# Side-chain replacements in a minibinder for a Pontibacter DUF5329 protein

The starting design is an 88-residue minibinder that rests its third and fourth helices against a DUF5329 family protein from Pontibacter.

Target: MLRYVMLGFILLLSSGSLLAGNTLLPAGSVKEHTKVELTEVQKVHRLIQFVRGMKDATFVRNGSEHTCKEAADHLQSKWEKHKNSIGSARDFIEKLASKSGFSGEPYKIRFKDGTEHTTNAILTKELERLESL

Starting design: MKVVSKEQLKKDFKKEGLDISEEKIDKLFNSLSELAEKLIKNEITEDEAYFFALDFAFENNIVGKKAYKVVDKHMELVIKEVRKRKGQ

Modelled complex:
Amino acid sequence: MLRYVMLGFILLLSSGSLLAGNTLLPAGSVKEHTKVELTEVQKVHRLIQFVRGMKDATFVRNGSEHTCKEAADHLQSKWEKHKNSIGSARDFIEKLASKSGFSGEPYKIRFKDGTEHTTNAILTKELERLESL
Amino acid sequence: MKVVSKEQLKKDFKKEGLDISEEKIDKLFNSLSELAEKLIKNEITEDEAYFFALDFAFENNIVGKKAYKVVDKHMELVIKEVRKRKGQ
């Protein structure tokens, strides 16, 4: 449950610390600041959209190239199929987004400057960023 | 083990408006057949088989939500037949 106006401002408390009550305008009027934690599902959604937003990057593996939009659509389809068996965003990265279940080859993203990084490393860094908010 | 129909796979892709080459249909059919054998032998779980099938489709440029819908349907048919053979 999200309290409005503090979306990008209040992320200091651990999950499950929401205090129900008379939450008012965020201009310093809340008697106790409640950190809004992203759920694991919300984190997965953020990670998929992070990939989708990589307009100038290429999703690469073993000579096969895809747009990051195609890769995001693929990740979304795997997520929708298996979300009941995925317990966390880190589990999503490890099981669905890091490597081919078919070939075992790691997924990689090539950026405009020609550098490549594994999708695991990229998504882990973004997940750490999301969890430090 | 005849748990996958190549002709039904072709028909279902056409039904979704997808023109999938004969080569890609053959590859997908063979992959689903291999997954069925691995499921029978308990070498993979049902969730792993779905992951493999979707990853196989993606990596062979059988892409898009409609394509994955067809792949998922046929993997579900494989799983149902495997369960039947195992008495589950």
């Amino acid at each position: 449950m999200l309290r409005y106006v503090m979306l990008g401002f209040i992320l200091l408390l651990s999950s499950g610390s929401l205090l129900a009550g008379n939450t008012l305008l965020p201009a310093g009027s809340v008697k106790e600041h409640t950190k809004v934690e992203l759920t694991e599902v919300q984190k997965v959604h953020r990670l998929i959209q992070f990939v989708r937003g990589m307009k100038d990057a290429t999703f690469v593996r073993n000579g096969s190239e895809h747009t990051c939009k195609e890769a995001a659509d693929h990740l979304q389809s795997k997520w929708e199929k298996h979300k009941n068996s995925i317990g966390s965003a880190r589990d999503f990265i490890e099981k669905l987004a890091s490597k081919s279940g078919f070939s075992g080859e790691p997924y990689k993203i090539r950026f405009k400057d020609g550098t490549e990084h594994t999708t695991n490393a990229i998504l882990t860094k973004e997940l750490e960023r999301l969890e430090s908010l | 083990m005849k748990v996958v129909s190549k002709e039904q796979l072709k028909k279902d892709f056409k039904k979704e408006g997808l023109d999938i080459s004969e080569e890609k249909i053959d590859k997908l059919f063979n992959s689903l057949s291999e997954l069925a054998e691995k499921l029978i032998k308990n070498e993979i779980t049902e969730d792993e088989a779905y992951f493999f099938a979707l990853d196989f489709a993606f990596e062979n440029n059988i892409v898009g939500k409609k394509a994955y819908k067809v792949v998922d349907k046929h993997m579900e048919l494989v799983i149902k037949e495997v369960r039947k053979r195992k008495g589950q």

On binder helix 3, D55 and E59 form salt bridges with target K78 and R61, while F52 and F56 lie against the target loop at G101 and F102. On binder helix 4, Y68 and D72 meet the target helix running through H74, S77 and K81.

All structures here are computed, so every effect on binding is a prediction, not a measurement. Each mutant is compared with the parent, the best design so far. Residues belong to the binder unless marked as the target's.

## F58V and V63Y

Do F58V and V63Y sacrifice binding strength?

Prediction: Yes, strength is sacrificed. The parent's F58 ring nestles among target F59, H66, A71 and H74, while loop residue V63 grazes target H66 and E70. The mutant cannot be placed reliably. Valine may underfill the ring's space, or tyrosine may crowd the loop.

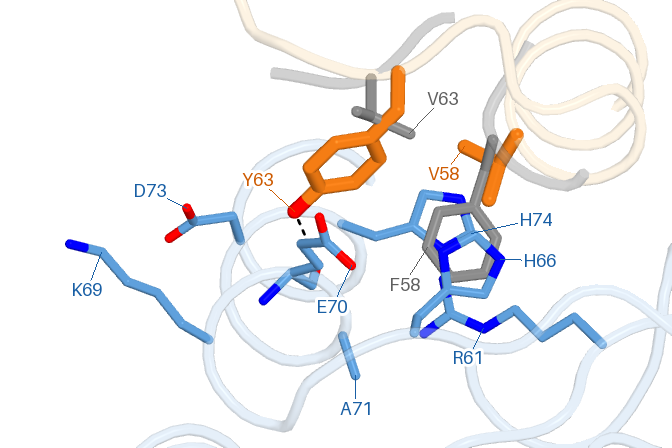
F58V and V63Y near target H66, E70, A71 and H74, with old side chains gray, new ones orange and target residues blue. Each close-up shows one of several predicted models, with close polar atoms joined by dashes; the text counts only contacts that most of the models share.

## F51L and F52Y

Do F51L and F52Y favour or disfavour binding?

Prediction: They strongly favour it. L51 keeps phenylalanine's contacts with target H82 and L96 and adds target K78. The ring at 52 shifts from target G101 to F102, which binder E59 now also touches. Helix 3 may seat better, though neither replacement can be credited alone. This mutant becomes the parent.

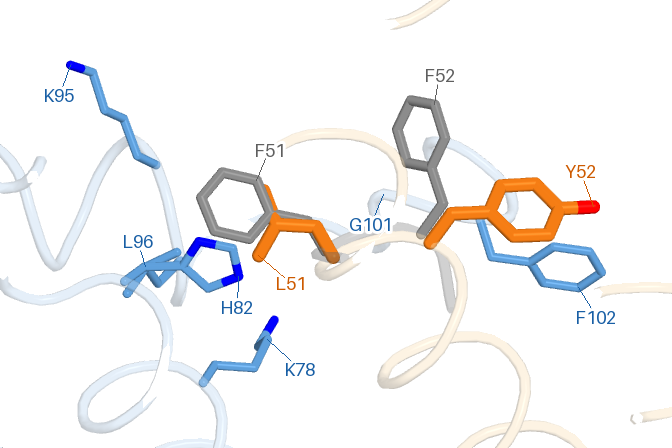
F51L and F52Y beside target K78, H82, L96, G101 and F102.

## L54E and D55S

Should you expect L54E and D55S to leave binding intact, or change it?

Prediction: Change it, much for the worse. In the parent, L54 leans on target K78, while D55 forms a salt bridge with that lysine and hydrogen-bonds to target H74, Y107 and the G101 backbone. No dependable pose emerges for the mutant. Short, neutral serine probably cannot sustain this network, and glutamate removes a hydrophobic neighbour.

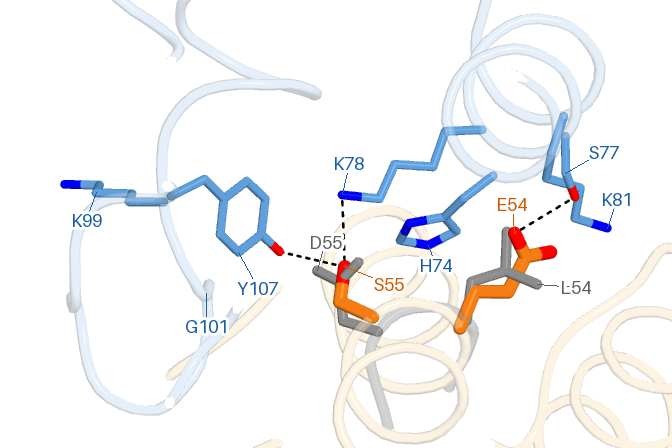
L54E and D55S with target H74, K78, G101 and Y107.

## E59R and D72T

Do E59R and D72T cost binding strength?

Prediction: Yes, a great deal. R59 still touches target F102 but loses glutamate's salt bridge to target R61 and hydrogen bond to target S100. T72 rests against target K81, which aspartate only brushes. Repulsion between the arginines is a plausible cause, although both replacements could contribute.

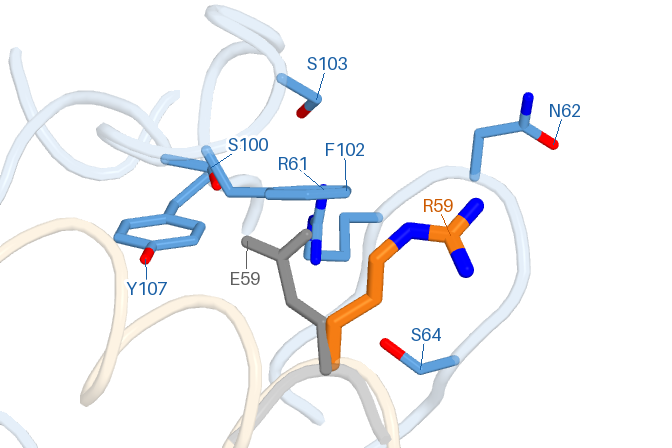
E59R near target R61, S100 and F102.

## D55N and V63A

Is binding favoured or disfavoured by D55N and V63A?

Prediction: It is heavily disfavoured. Asparagine resembles aspartate in shape but cannot form the salt bridge to target K78, and the mutant's placement is uncertain. Since V63 only skims the target, the lost charge seems the likelier explanation.

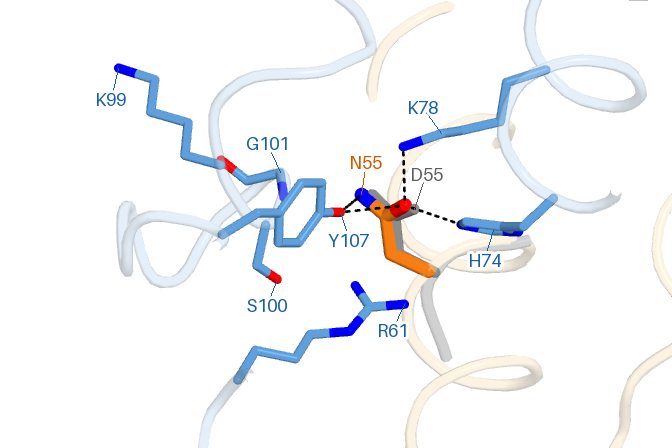
D55N among target H74, K78, G101 and Y107.

## D55I and F56N

Would D55I and F56N leave binding intact, or change it?

Prediction: Change it, greatly for the worse. Isoleucine's side chain can make none of D55's polar bonds, and asparagine removes the ring that lies against target F102. Either loss could explain why no convincing arrangement is found.

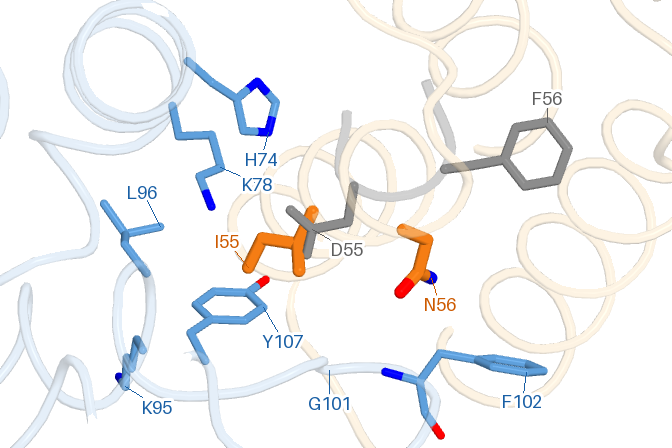
D55I and F56N with target H74, K78, F102 and Y107.

## Y50H and Y68N

Do Y50H and Y68N sacrifice binding strength?

Prediction: No, strength is roughly preserved. H50 takes over tyrosine's contact with target K81. On helix 4, N68 gives up target H74 but stays against target S77 and adds a hydrogen bond to it. Elsewhere, E76 gains a salt bridge to target K81. Gains and losses appear to balance, and the parent is retained.

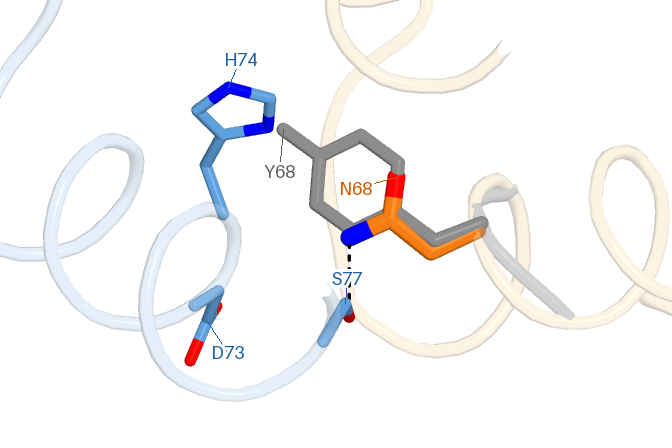
Y68N near target D73, H74 and S77, with the parent overlaid on the mutant's pose.

## D47T and D55T

Do D47T and D55T favour or disfavour binding?

Prediction: They strongly disfavour it. The parent's D47 hardly reaches target H82 and S85, whereas D55 sits within a polar network. The mutant has no trustworthy pose, more probably because T55 lacks aspartate's charge and reach.

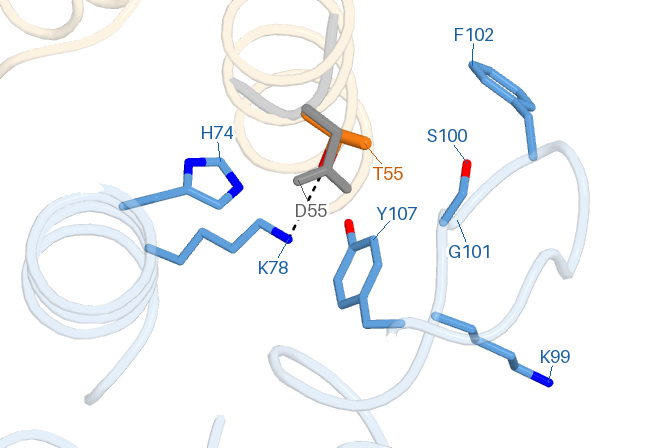
D55T beside target H74, K78, G101 and Y107.

## D55Y

Should you expect D55Y to leave binding intact, or change it?

Prediction: Change it, much for the worse. Replacing D55 alone is enough to leave the pose unresolved. A bulky, neutral ring presumably cannot fit between target H74, G101 and Y107, and it offers no countercharge to target K78. A need for a compact carboxylate would also explain the earlier mutants here.

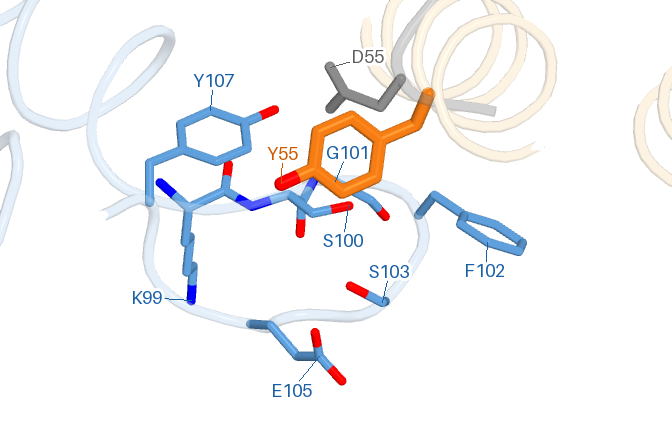
D55Y overlaid on the parent's pose, near target S100, G101, F102 and Y107.

## Y52F and E59D

Do Y52F and E59D give up binding strength?

Prediction: No, strength stays about the same. The restored F52 returns from target F102 to G101. D59 loses touch with target F102 but keeps the bonds to target R61 and S100, suggesting that a shorter acid can serve in this setting. Neither replacement is carried forward.

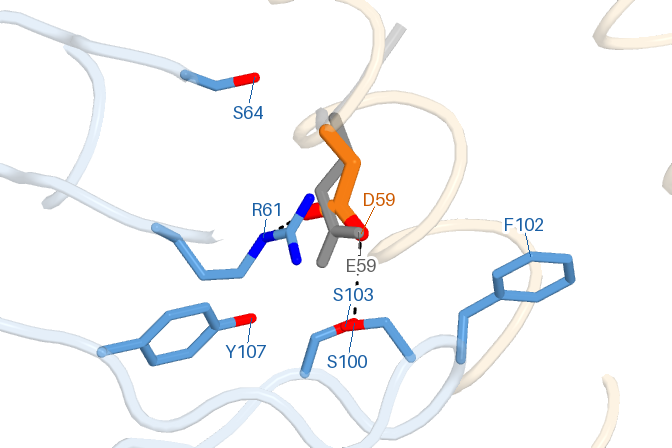
E59D with target R61, S64, S100 and F102.

## Y50H

Does Y50H alone favour or disfavour binding?

Prediction: It does neither. Histidine lies against target K81 as tyrosine does, so either ring seems adequate beside the lysine. L51 slips from target L96 and E59 from target F102 without evident cost. The parent stays.

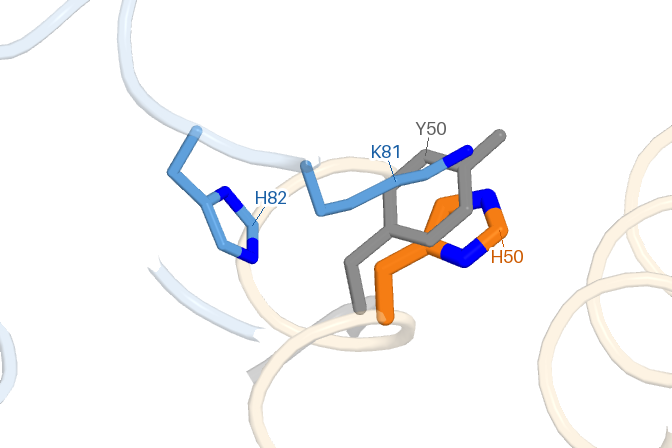
Y50H beside target K81 and H82.

## S31F and K65L

Would S31F and K65L leave binding intact, or change it?

Prediction: Change it, much for the better. Neither original residue touches the target consistently. Now F31 reaches from helix 2 to target F102, and L65 on helix 4 meets target D73. E59 also gains a hydrogen bond to target Y107. Burying more nonpolar surface probably helps, though each replacement's share is unknown. This mutant becomes the parent.

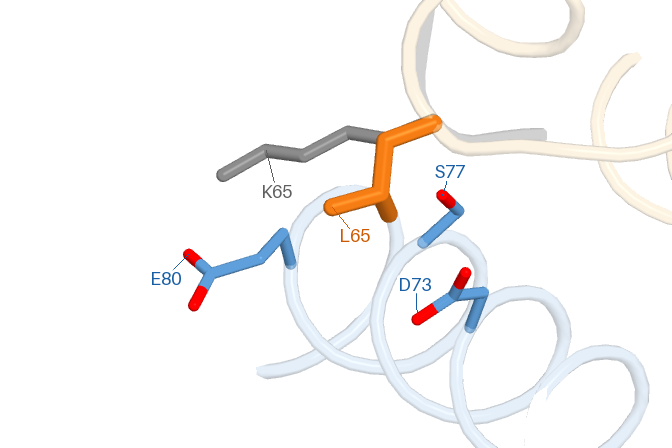
K65L near target D73, S77 and E80.

## D55R and E59Q

Do D55R and E59Q sacrifice binding strength?

Prediction: Yes, severely. The acids that pair with target K78 and R61 are both gone, and the mutant cannot be positioned with confidence. Glutamine is neutral, while arginine likely repels the target lysine.

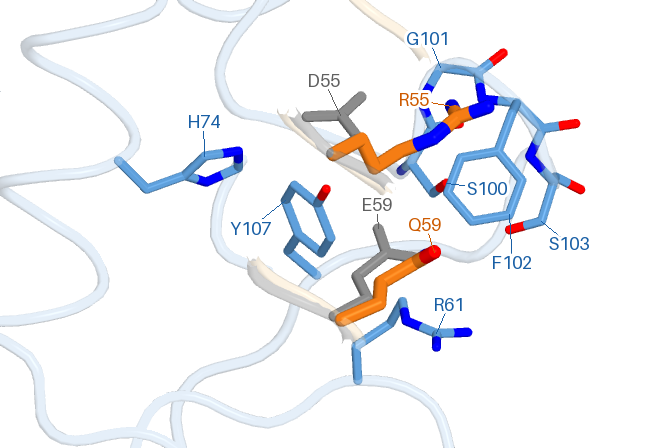
D55R and E59Q overlaid on the parent's pose, near target R61, H74, S100 and Y107.

## Y50W and E59L

Is binding favoured or disfavoured by Y50W and E59L?

Prediction: It is strongly disfavoured. W50 keeps the contact with target K81. L59 touches target R61, N62 and F102 but forfeits the salt bridge and the hydrogen bonds to target S100 and Y107. Nonpolar contact seems a poor substitute for the acid, although tryptophan may share responsibility.

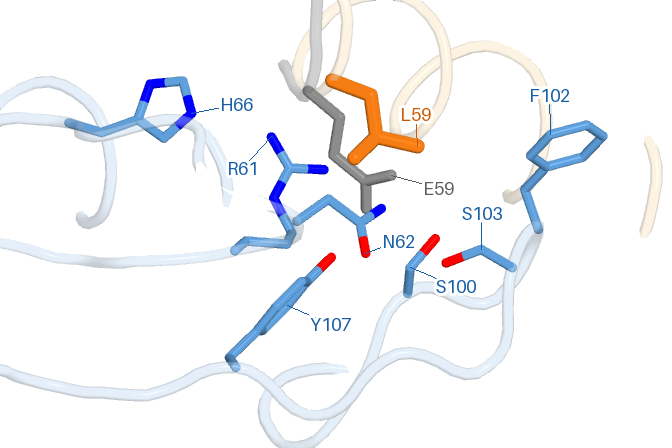
E59L among target R61, N62, S100, F102 and Y107.

## E34F and V63Y

Should you expect E34F and V63Y to leave binding intact, or change it?

Prediction: Change it, greatly for the worse. Position 34, on helix 2, makes no lasting target contact before or after. Y63 keeps valine's contact with target E70, hydrogen-bonds to it and reaches target H66. However, hydrogen bonds from the L54 backbone to target H74 and from E59 to target Y107 disappear. These mixed changes do not clearly explain so large a drop.

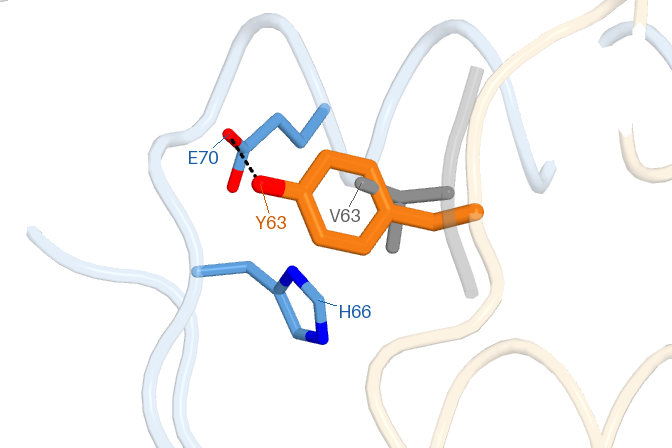
V63Y beside target H66 and E70.

## L51Y

Does L51Y cost binding strength?

Prediction: Yes, a great deal. Leucine lies along target K78, whereas tyrosine touches target H82 instead. Together with the earlier mutant containing F51L, this suggests that the site suits a smaller aliphatic side chain better than a ring.

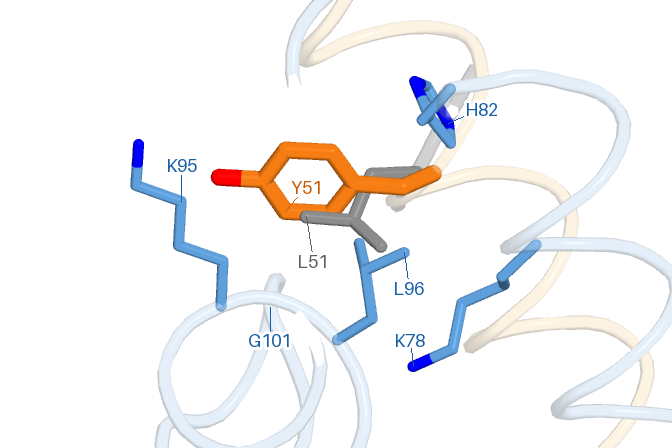
L51Y with target K78, H82 and L96.

## E59D

Does E59D alone favour or disfavour binding?

Prediction: It disfavours binding. Aspartate holds on to target R61 and S100 but loses target F102 and Y107. Its shorter reach may matter more than in the mutant with Y52F, whose parent has no bond from E59 to target Y107 to lose.

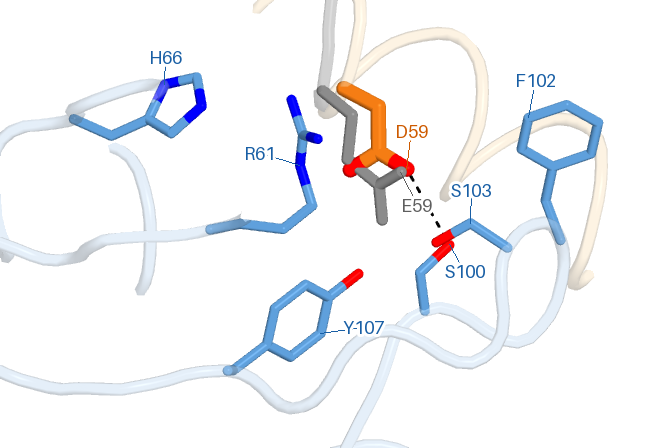
E59D near target R61, S100, F102 and Y107.

## D72L

Would D72L leave binding intact, or change it?

Prediction: Change it, for the better. Both residues rest against target K81, but aspartate forms no salt bridge there, so leucine may better suit the lysine's hydrocarbon stem. A backbone hydrogen bond appears between D47 and target H82, while that between L54 and target H74 is lost. The replacement is kept.

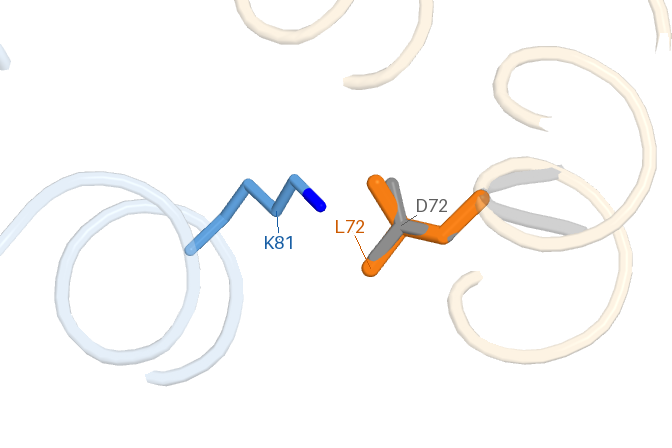
D72L beside target K81.

## What this target wants from a binder

The best design overall carries S31F, F51L, F52Y, K65L and D72L, and is predicted to bind far better than the start.

Final design: MKVVSKEQLKKDFKKEGLDISEEKIDKLFNFLSELAEKLIKNEITEDEAYLYALDFAFENNIVGLKAYKVVLKHMELVIKEVRKRKGQ

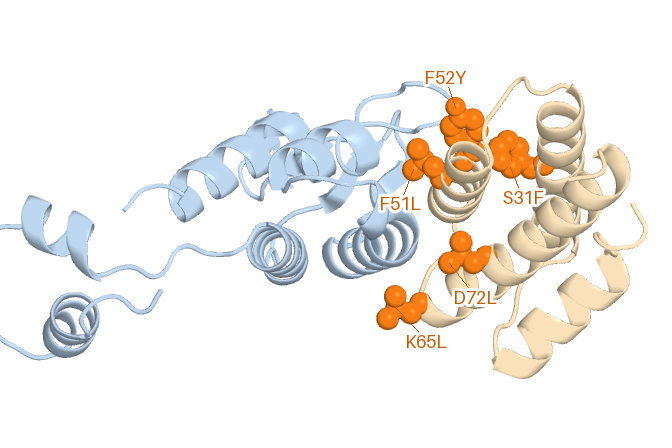
The whole final complex, with the target pale blue, the binder pale orange and side chains that differ from the start as orange spheres.

The predictions favour an acidic core on binder helix 3. Aspartate at 55 engages target K78, H74, G101 and Y107. Glutamate at 59 pairs with target R61 and reaches target S100 and Y107, with aspartate tolerable only in some settings.

Around this core, they favour leucine at 51 and 72, against target K78 and K81. With less certainty, because these positions change only in pairs, they favour rings at 31, 52 and 56 around target F102, phenylalanine at 58, and leucine at 54 and 65. Positions 50 and 68 appear more forgiving.

For predicted binding, avoid neutral or positive side chains at 55 and 59 and tyrosine at 51, and be wary of tyrosine at 63.